Researcher: The target is a bacterial hydrogenase formation chaperone of the HypC/HybG/HupF family.

Target sequence: MCLGIPGQIIEITDMQNQLATVRIGGVKRQVNVACIIDDQHPIESCVGDWVLVHVGFAMNRIDQDEAAETLGILQEIAAD

Starting antibody Fv, numbered sequentially along each chain: VH: DVQLQESGPSLVKPSQTLSLTCSVTGDSVTSDFWSWIRKFPGNRLEYMGYVFPKGKIFYNPSLKSRISITRDTSKNQYYLDLNSVTTEDTATYYCANGLLSYWGQGTLVTVSA VL: DIVLTQSPATLSVTPGNSVSLSCRASQSVELDLHWYQQKSHESPRLLIKYAAILESGIPSRFRGRGRGTRFRLSINSVETEDFGMYFCQQSLDELMTFGGGTKLEIK

Predicted starting complex, target first:
Amino acid sequence: MCLGIPGQIIEITDMQNQLATVRIGGVKRQVNVACIIDDQHPIESCVGDWVLVHVGFAMNRIDQDEAAETLGILQEIAAD
Amino acid sequence: DVQLQESGPSLVKPSQTLSLTCSVTGDSVTSDFWSWIRKFPGNRLEYMGYVFPKGKIFYNPSLKSRISITRDTSKNQYYLDLNSVTTEDTATYYCANGLLSYWGQGTLVTVSA
Amino acid sequence: DIVLTQSPATLSVTPGNSVSLSCRASQSVELDLHWYQQKSHESPRLLIKYAAILESGIPSRFRGRGRGTRFRLSINSVETEDFGMYFCQQSLDELMTFGGGTKLEIK
């Protein structure tokens, strides 16, 4: 079940509000990362992670191979 | 199979609070986003807000001073309160899940003296 | 806010012909663009997710395409049950927004 579009966290922009910049294809968006943070995954450790983004939130982590597969399928289907 | 159903009054007087309930079956109110959307006369759709699985809430900034979304996990329901309504709040109100793949049937709420 | 502009506002078609509906975003939403159908007295129904993926149970005569700021929904050989409203919607930003809709009606 794919809830979101793949993106990569490139920097933390607001520690207090748990916001990060995420690269989604060719664009950067501010994304809330609260859903993927816990005691074992502090916010500082999230830079570089691949995530599924929905409604401005990082919903869950995906590995790089999952991200590439998902992006490949989405781009192929949406191409003219 | 997920089903959503809105309930609440169909007529609300100006300056009162519009209160609606969404009852969810087939999924937990804590396992997805749960949304409120309204459709005005003239077919304009507006996203009002949503509640996250862990309870965080987003409100449309245009409604932020008037809107409250809450949930009751024991009843598997979530709620919309819209304060200080005017006739411009007359619309069909829908609840829906996070991908908007499941919608309630909608409930028309008329704001009229 | 990301503004979605749909065109045309109304599209008249004879059943059996094909149509294409347009949605333009004020800024890139990448592939995070979805299409809904709403018939009279019904709730919206998700047709296409992530620009091009057909939702389960949706007939293959529906096709979505596009990326970034320009998106289209095509209906190949329109059937009588296809008449109604069509909306695009983006879910990239935390404030999800809808297009103004295209009414598909019988010519």

Modeller: None of these binders has been made or tested, so every structure and binding effect here is a prediction.

Researcher: The first step combines VH K56→F in CDR-H2 with VL L31→Y in CDR-L1. The lysine lies against target F57, and the leucine against target L74 and Q75. What happens?

Modeller: The pair is computed to be favorable and becomes the best design so far. VH F56 meets target A34 and C35, while VL Y31 keeps the leucine's helical partners and adds target I5 and A78. Larger rings probably cover these mostly nonpolar patches better, though neither edit can be credited alone.

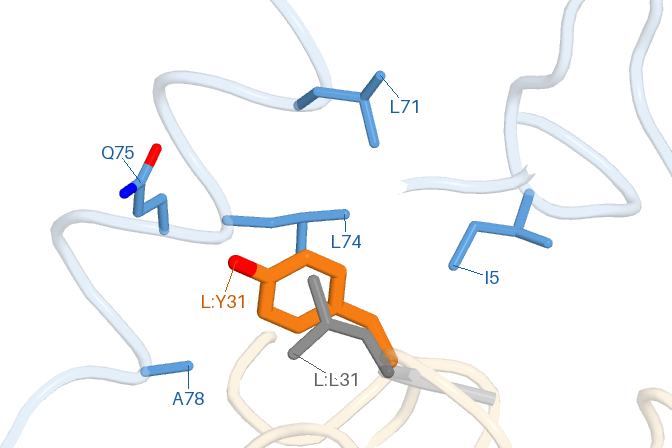
VL L31→Y beside target I5, L71, L74, Q75 and A78, with the old side chain gray, the new one orange and target residues blue. These views use one predicted model apiece and draw its polar contacts as dashes; the text counts only contacts that most of the models share.

Researcher: Building on that, what about VH Y50→A? The tyrosine rests on target V55.

Modeller: This is computed to be unfavorable. Alanine makes no lasting contact with the target, and nearby VH F52 loses target C35. The ring seems to cover V55 in a way a methyl group cannot, so the tyrosine stays.

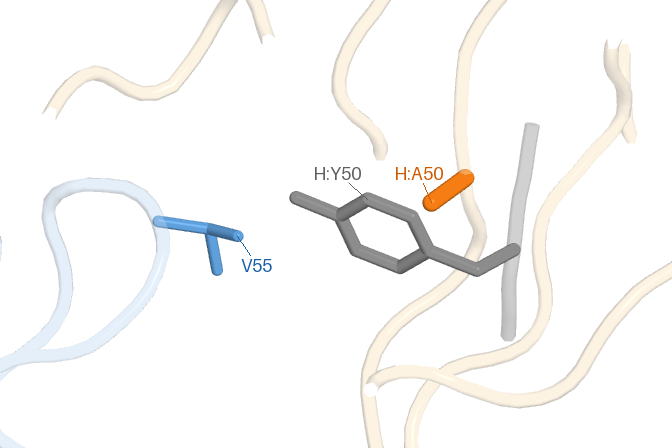
VH Y50→A with target V55.

Researcher: Next come VL S28→V and VL Y50→M. The serine's backbone hydrogen-bonds to target R29. The tyrosine, in CDR-L2, lies on target G4 and hydrogen-bonds to its backbone.

Modeller: Together they are computed to be unfavorable, and neither is kept. VL V28 retains the backbone bond and adds target V27. VL M50 touches target I5 and L74 but gives up G4. Losing the flat ring and its hydroxyl may outweigh the new nonpolar contacts.

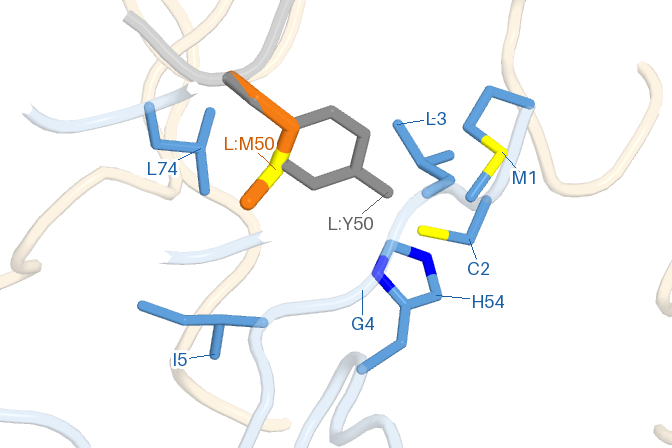
VL Y50→M among target M1, C2, L3, G4, I5, H54 and L74.

Researcher: And VL S28→G with VL A52→G? The serine has that bond to target R29, and the alanine sits against target I77 and A78.

Modeller: The result is computed to be about neutral, so the best design so far stands. VL G28 still bonds to R29, which a backbone can do without a side chain. VL G52 only grazes the helix, suggesting that the alanine's methyl contributes little.

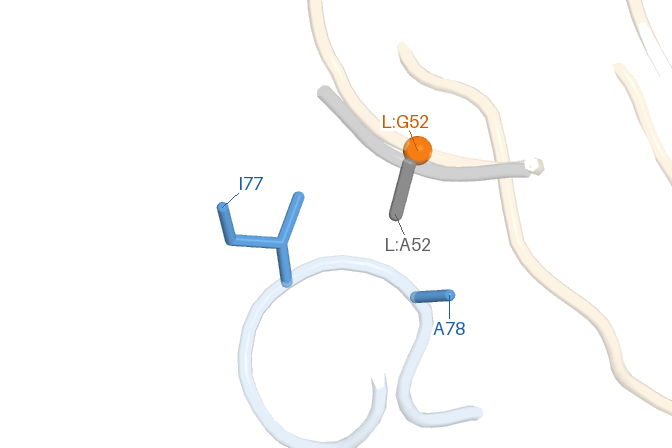
VL A52→G beside target I77 and A78.

Researcher: Now VL D32→F and VL L92→I. The aspartate hardly reaches target I5 and V53. The leucine, in CDR-L3, leans on target R29 and shares a backbone hydrogen bond with target G56.

Modeller: This step is computed to be favorable, and both edits carry forward. VL F32 settles against target I5, I24 and V53, and VL Y50 gains a hydrogen bond to target H54. VL I92 keeps R29 but loses the G56 bond. The likeliest explanation is that a ring suits these nonpolar strand residues better than a carboxylate, which is costly to remove from water, but the two edits are not separated.

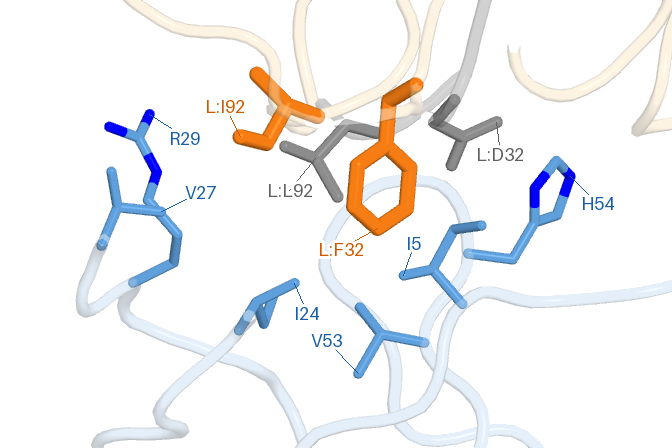
VL L92→I and VL D32→F with target I5, I24, V27, R29, V53 and H54.

Researcher: What of VH F56→I with VL Y31→L? Here the phenylalanine touches target F57, and the tyrosine spans target I5, L74, Q75 and A78.

Modeller: The pair is computed to be strongly unfavorable and is dropped. VH I56 still reaches target A34, C35 and F57, but VL L31 only skims its patch, and VL E30 loses target I24 and its bond to G26. Leucine may be too short to bridge strand and helix, although the VH edit could share the cost.

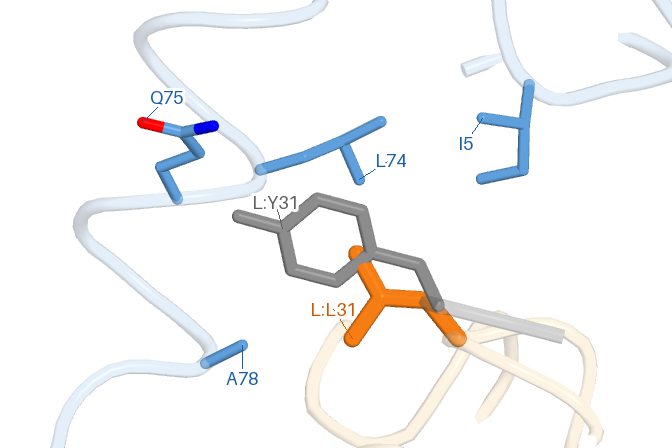
VL Y31→L with target I5, L74, Q75 and A78.

Researcher: Take VL Y50→L with VL I92→L. The tyrosine now covers target G4 and I5 and bonds to H54, while the isoleucine contacts target R29.

Modeller: These are computed to be strongly unfavorable, so both old residues remain. VL L92 still contacts R29. VL L50 lies along target L3, G4 and I5 but cannot bond to H54. As with methionine, nonpolar contact alone appears not to replace tyrosine here.

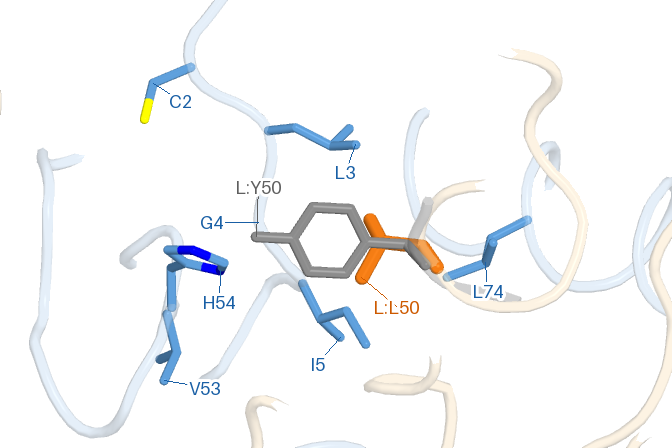
VL Y50→L among target C2, L3, G4, I5, V53, H54 and L74.

Researcher: Then VL Y31→N and VL F32→L. The tyrosine touches target I5, L74, Q75 and A78, and the phenylalanine target I5, I24 and V53.

Modeller: The combination is computed to be strongly unfavorable and is set aside. VL N31 makes only faint contact, and VL L32 keeps just I5. Hydrogen bonds from VL E30 to target G26 and from VL Y50 to target H54 also disappear. The smaller side chains probably leave the patch underfilled and their neighbors less supported.

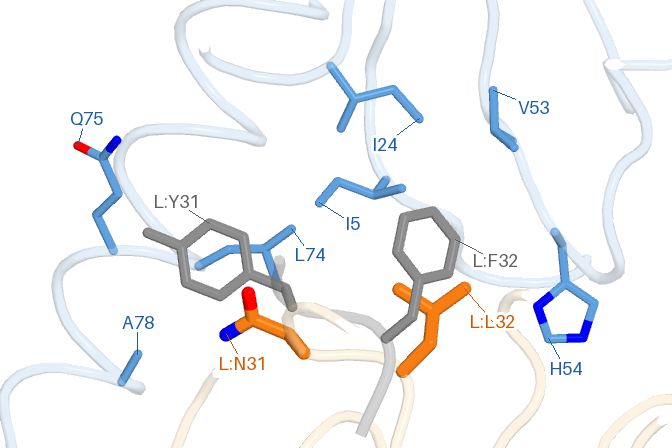
VL F32→L and VL Y31→N with target I5, I24, V53, H54, L74, Q75 and A78.

Researcher: How does VH F52→S fare? That ring sits against target F57 and M59.

Modeller: It is computed to be unfavorable, and phenylalanine stays. Serine keeps F57 but loses M59, and the backbone bond between VL S91 and target V55 goes too. A small polar residue likely covers this hydrophobic surface poorly.

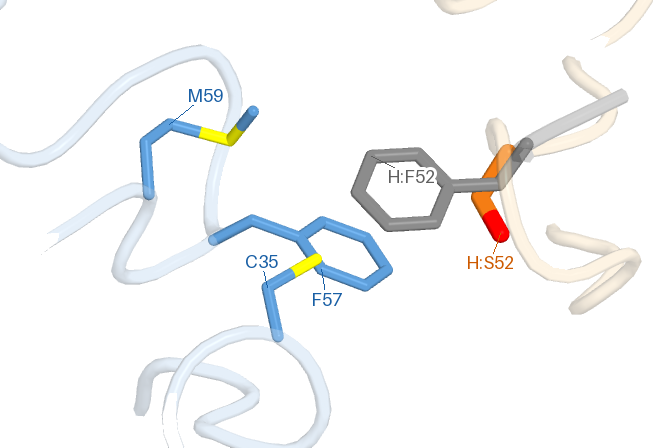
VH F52→S with target C35, F57 and M59.

Researcher: Consider VH F52→Y with VL F32→Y. The VH ring contacts target F57 and M59, and the VL ring target I5, I24 and V53.

Modeller: Adding both hydroxyls is computed to be unfavorable, so neither is retained. VH Y52 trades target M59 for C35. VL Y32 bonds to the backbone of target V53, but both it and VL E30 lose target I24. The new bond may not repay the disturbed packing, though either edit could be responsible.

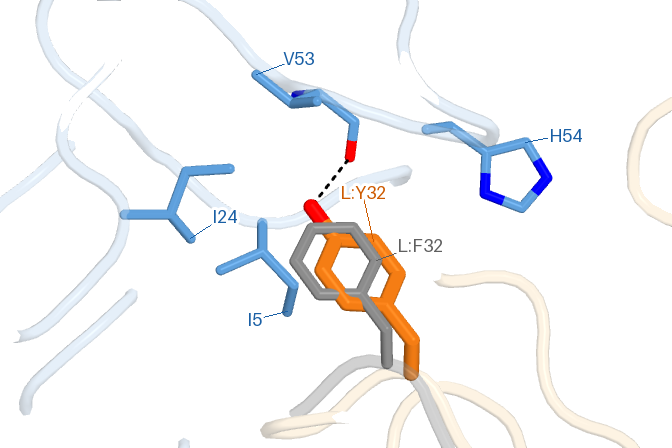
VL F32→Y with target I5, I24, V53 and H54.

Researcher: What about VL S91→F? The serine pairs with target V55 through a backbone hydrogen bond.

Modeller: That is computed to be strongly unfavorable and is discarded. The complex can no longer be placed reliably, so new contacts cannot be read. With the backbones so close, there may be no room for a ring.

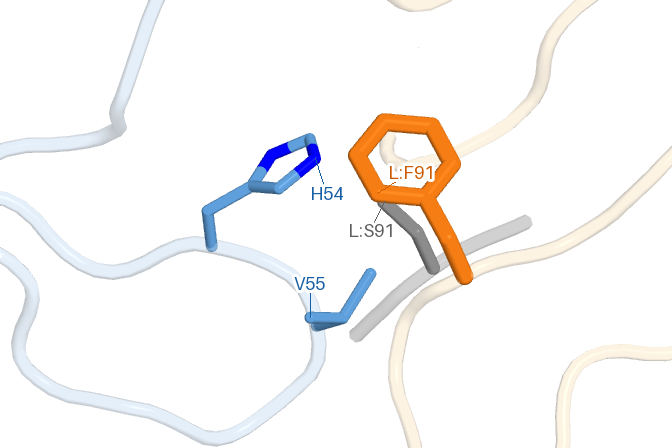
VL S91→F beside target H54 and V55.

Researcher: Next is VH P53→K in CDR-H2. The proline has no consistent contact with the target.

Modeller: This edit is computed to be strongly favorable and joins the best design so far. The lysine only brushes target C35, VH F56 gains target N32, and VL S91 loses its bond to target V55. Those contacts do not explain so large a gain. Removing proline's backbone constraint might let the loop settle better.

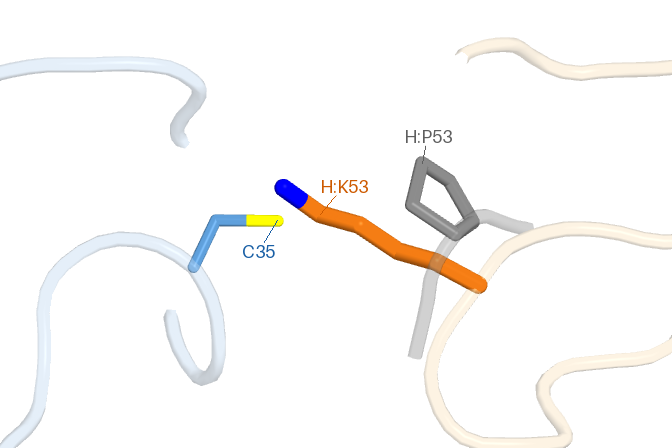
VH P53→K near target C35.

Researcher: On that design, what do VL V29→I and VL I92→L do? The valine stays clear of the target, and the isoleucine touches target R29.

Modeller: Their effect is computed to be roughly neutral, and they are not adopted. VL I29 still makes no lasting contact, and VL L92 keeps R29. Both positions seem to tolerate a conservative swap, which points to VL Y50→L as the main cost of the earlier pair.

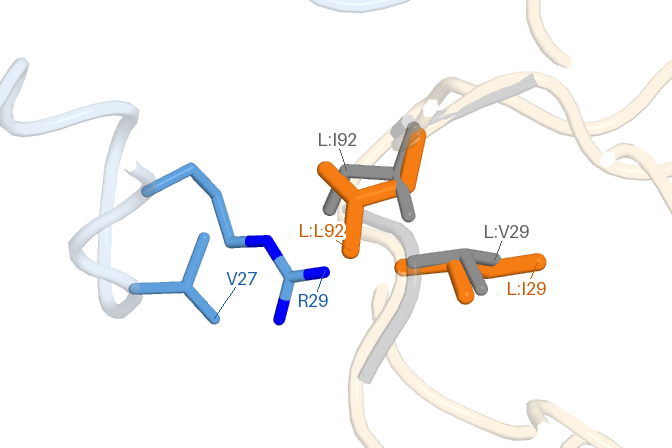
VL I92→L and VL V29→I with target V27 and R29.

Researcher: Now VH G98→K with VL E30→K. The glycine, in CDR-H3, just grazes target H54 and V55. The glutamate lies along target I24 and G25 and bonds to the backbone of G26.

Modeller: The two lysines are computed to be strongly unfavorable and are left out. No trustworthy binding arrangement emerges. VH K98 might crowd the interface, or VL K30 might lose the backbone bond and bring positive charge near target R23 and K28; the pair cannot distinguish these.

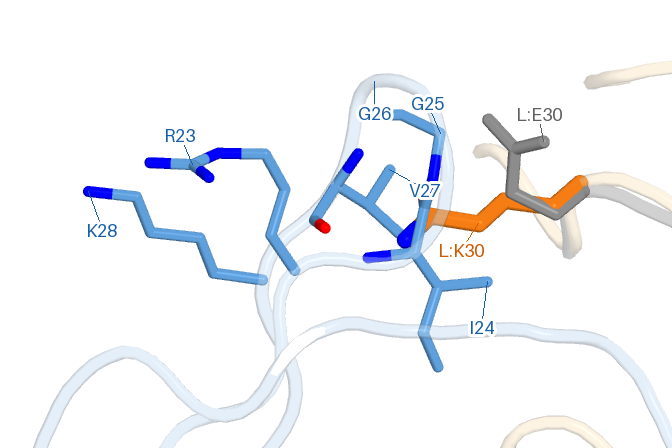
VL E30→K, laid onto the earlier design's pose, with target R23, I24, G25, G26, V27 and K28.

Researcher: And VH F33→G in CDR-H1? The ring contacts target H54, V55, F57 and M59.

Modeller: Removing it is computed to be unfavorable, so it stays. Glycine holds none of those contacts. Gains elsewhere, including a salt bridge from VL R63 to target D80, apparently fail to make up for the lost packing.

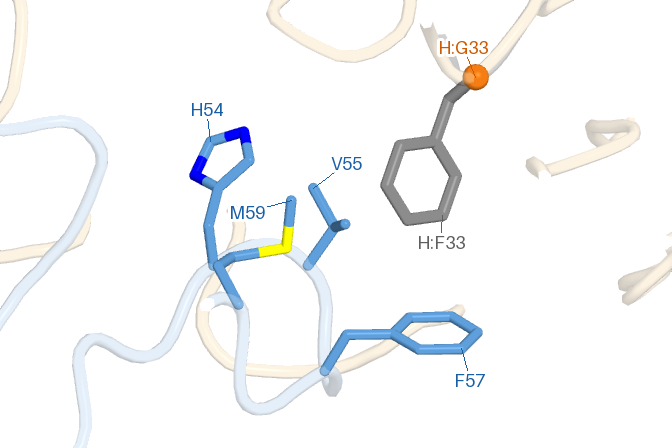
VH F33→G with target H54, V55, F57 and M59.

Researcher: What about VH F56→I with VL S28→L? The phenylalanine now covers target N32, A34 and F57, while the serine is only lightly in touch with target V27.

Modeller: This pair is computed to be unfavorable and is not kept. VL L28 contacts V27 more fully, but VH I56 holds only F57. Isoleucine may cover this site less reliably than a ring, though neither step containing it isolates that edit.

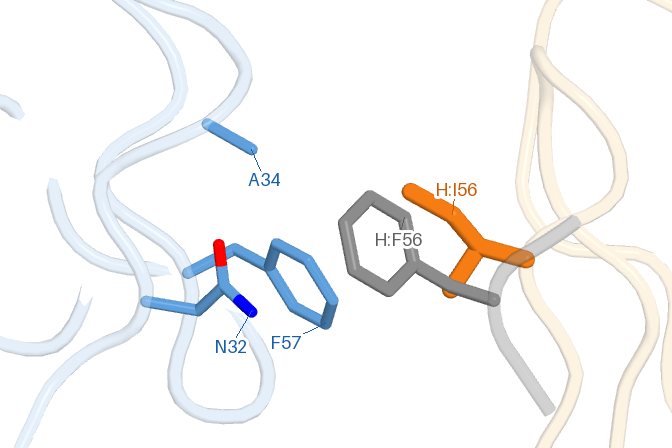
VH F56→I with target N32, A34 and F57.

Researcher: Which design is best overall?

Modeller: The one carrying VH P53→K and K56→F with VL L31→Y, D32→F and L92→I. It is computed to be strongly favorable relative to the start, with a confidently predicted interface.

Final sequences: VH: DVQLQESGPSLVKPSQTLSLTCSVTGDSVTSDFWSWIRKFPGNRLEYMGYVFKKGFIFYNPSLKSRISITRDTSKNQYYLDLNSVTTEDTATYYCANGLLSYWGQGTLVTVSA VL: DIVLTQSPATLSVTPGNSVSLSCRASQSVEYFLHWYQQKSHESPRLLIKYAAILESGIPSRFRGRGRGTRFRLSINSVETEDFGMYFCQQSIDELMTFGGGTKLEIK

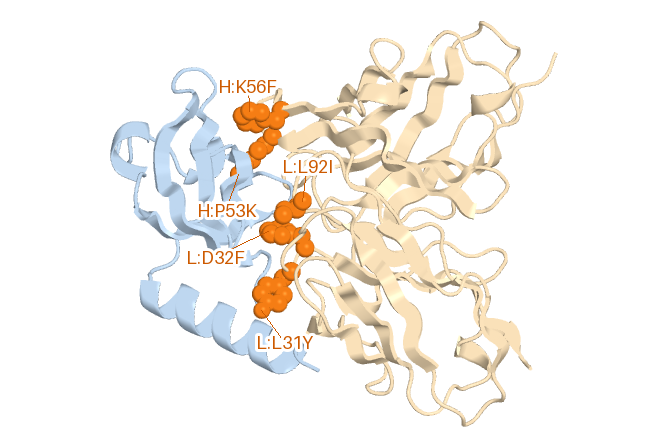
The whole final complex, with the target pale blue, the binder pale orange and side chains that differ from the start as orange spheres.

Researcher: So what does this target want from a binder?

Modeller: The predictions favor aromatic cover over two largely nonpolar regions. VH F33, F52 and F56 surround target F57 and reach A34, C35, V55 and M59, and VH position 50 does better as tyrosine than alanine. VL Y31, F32 and Y50 gather around target I5, with Y31 extending to the helix, F32 to I24 and V53, and Y50 offering a hydroxyl for hydrogen bonding. Much of the VL evidence comes from paired edits.

The favored design also keeps VL E30 at the target G26 loop, VL D93 in a salt bridge with target R29, and the framework backbone of VL G66 bonded to target A78. Lysine is preferred to proline at VH 53, for uncertain reasons, while VL 92 appears to accept leucine or isoleucine. The predictions argue against shrinking the rings, adding hydroxyls at VH 52 and VL 32 together, putting a bulky ring at VL 91, or introducing lysines at both VH 98 and VL 30.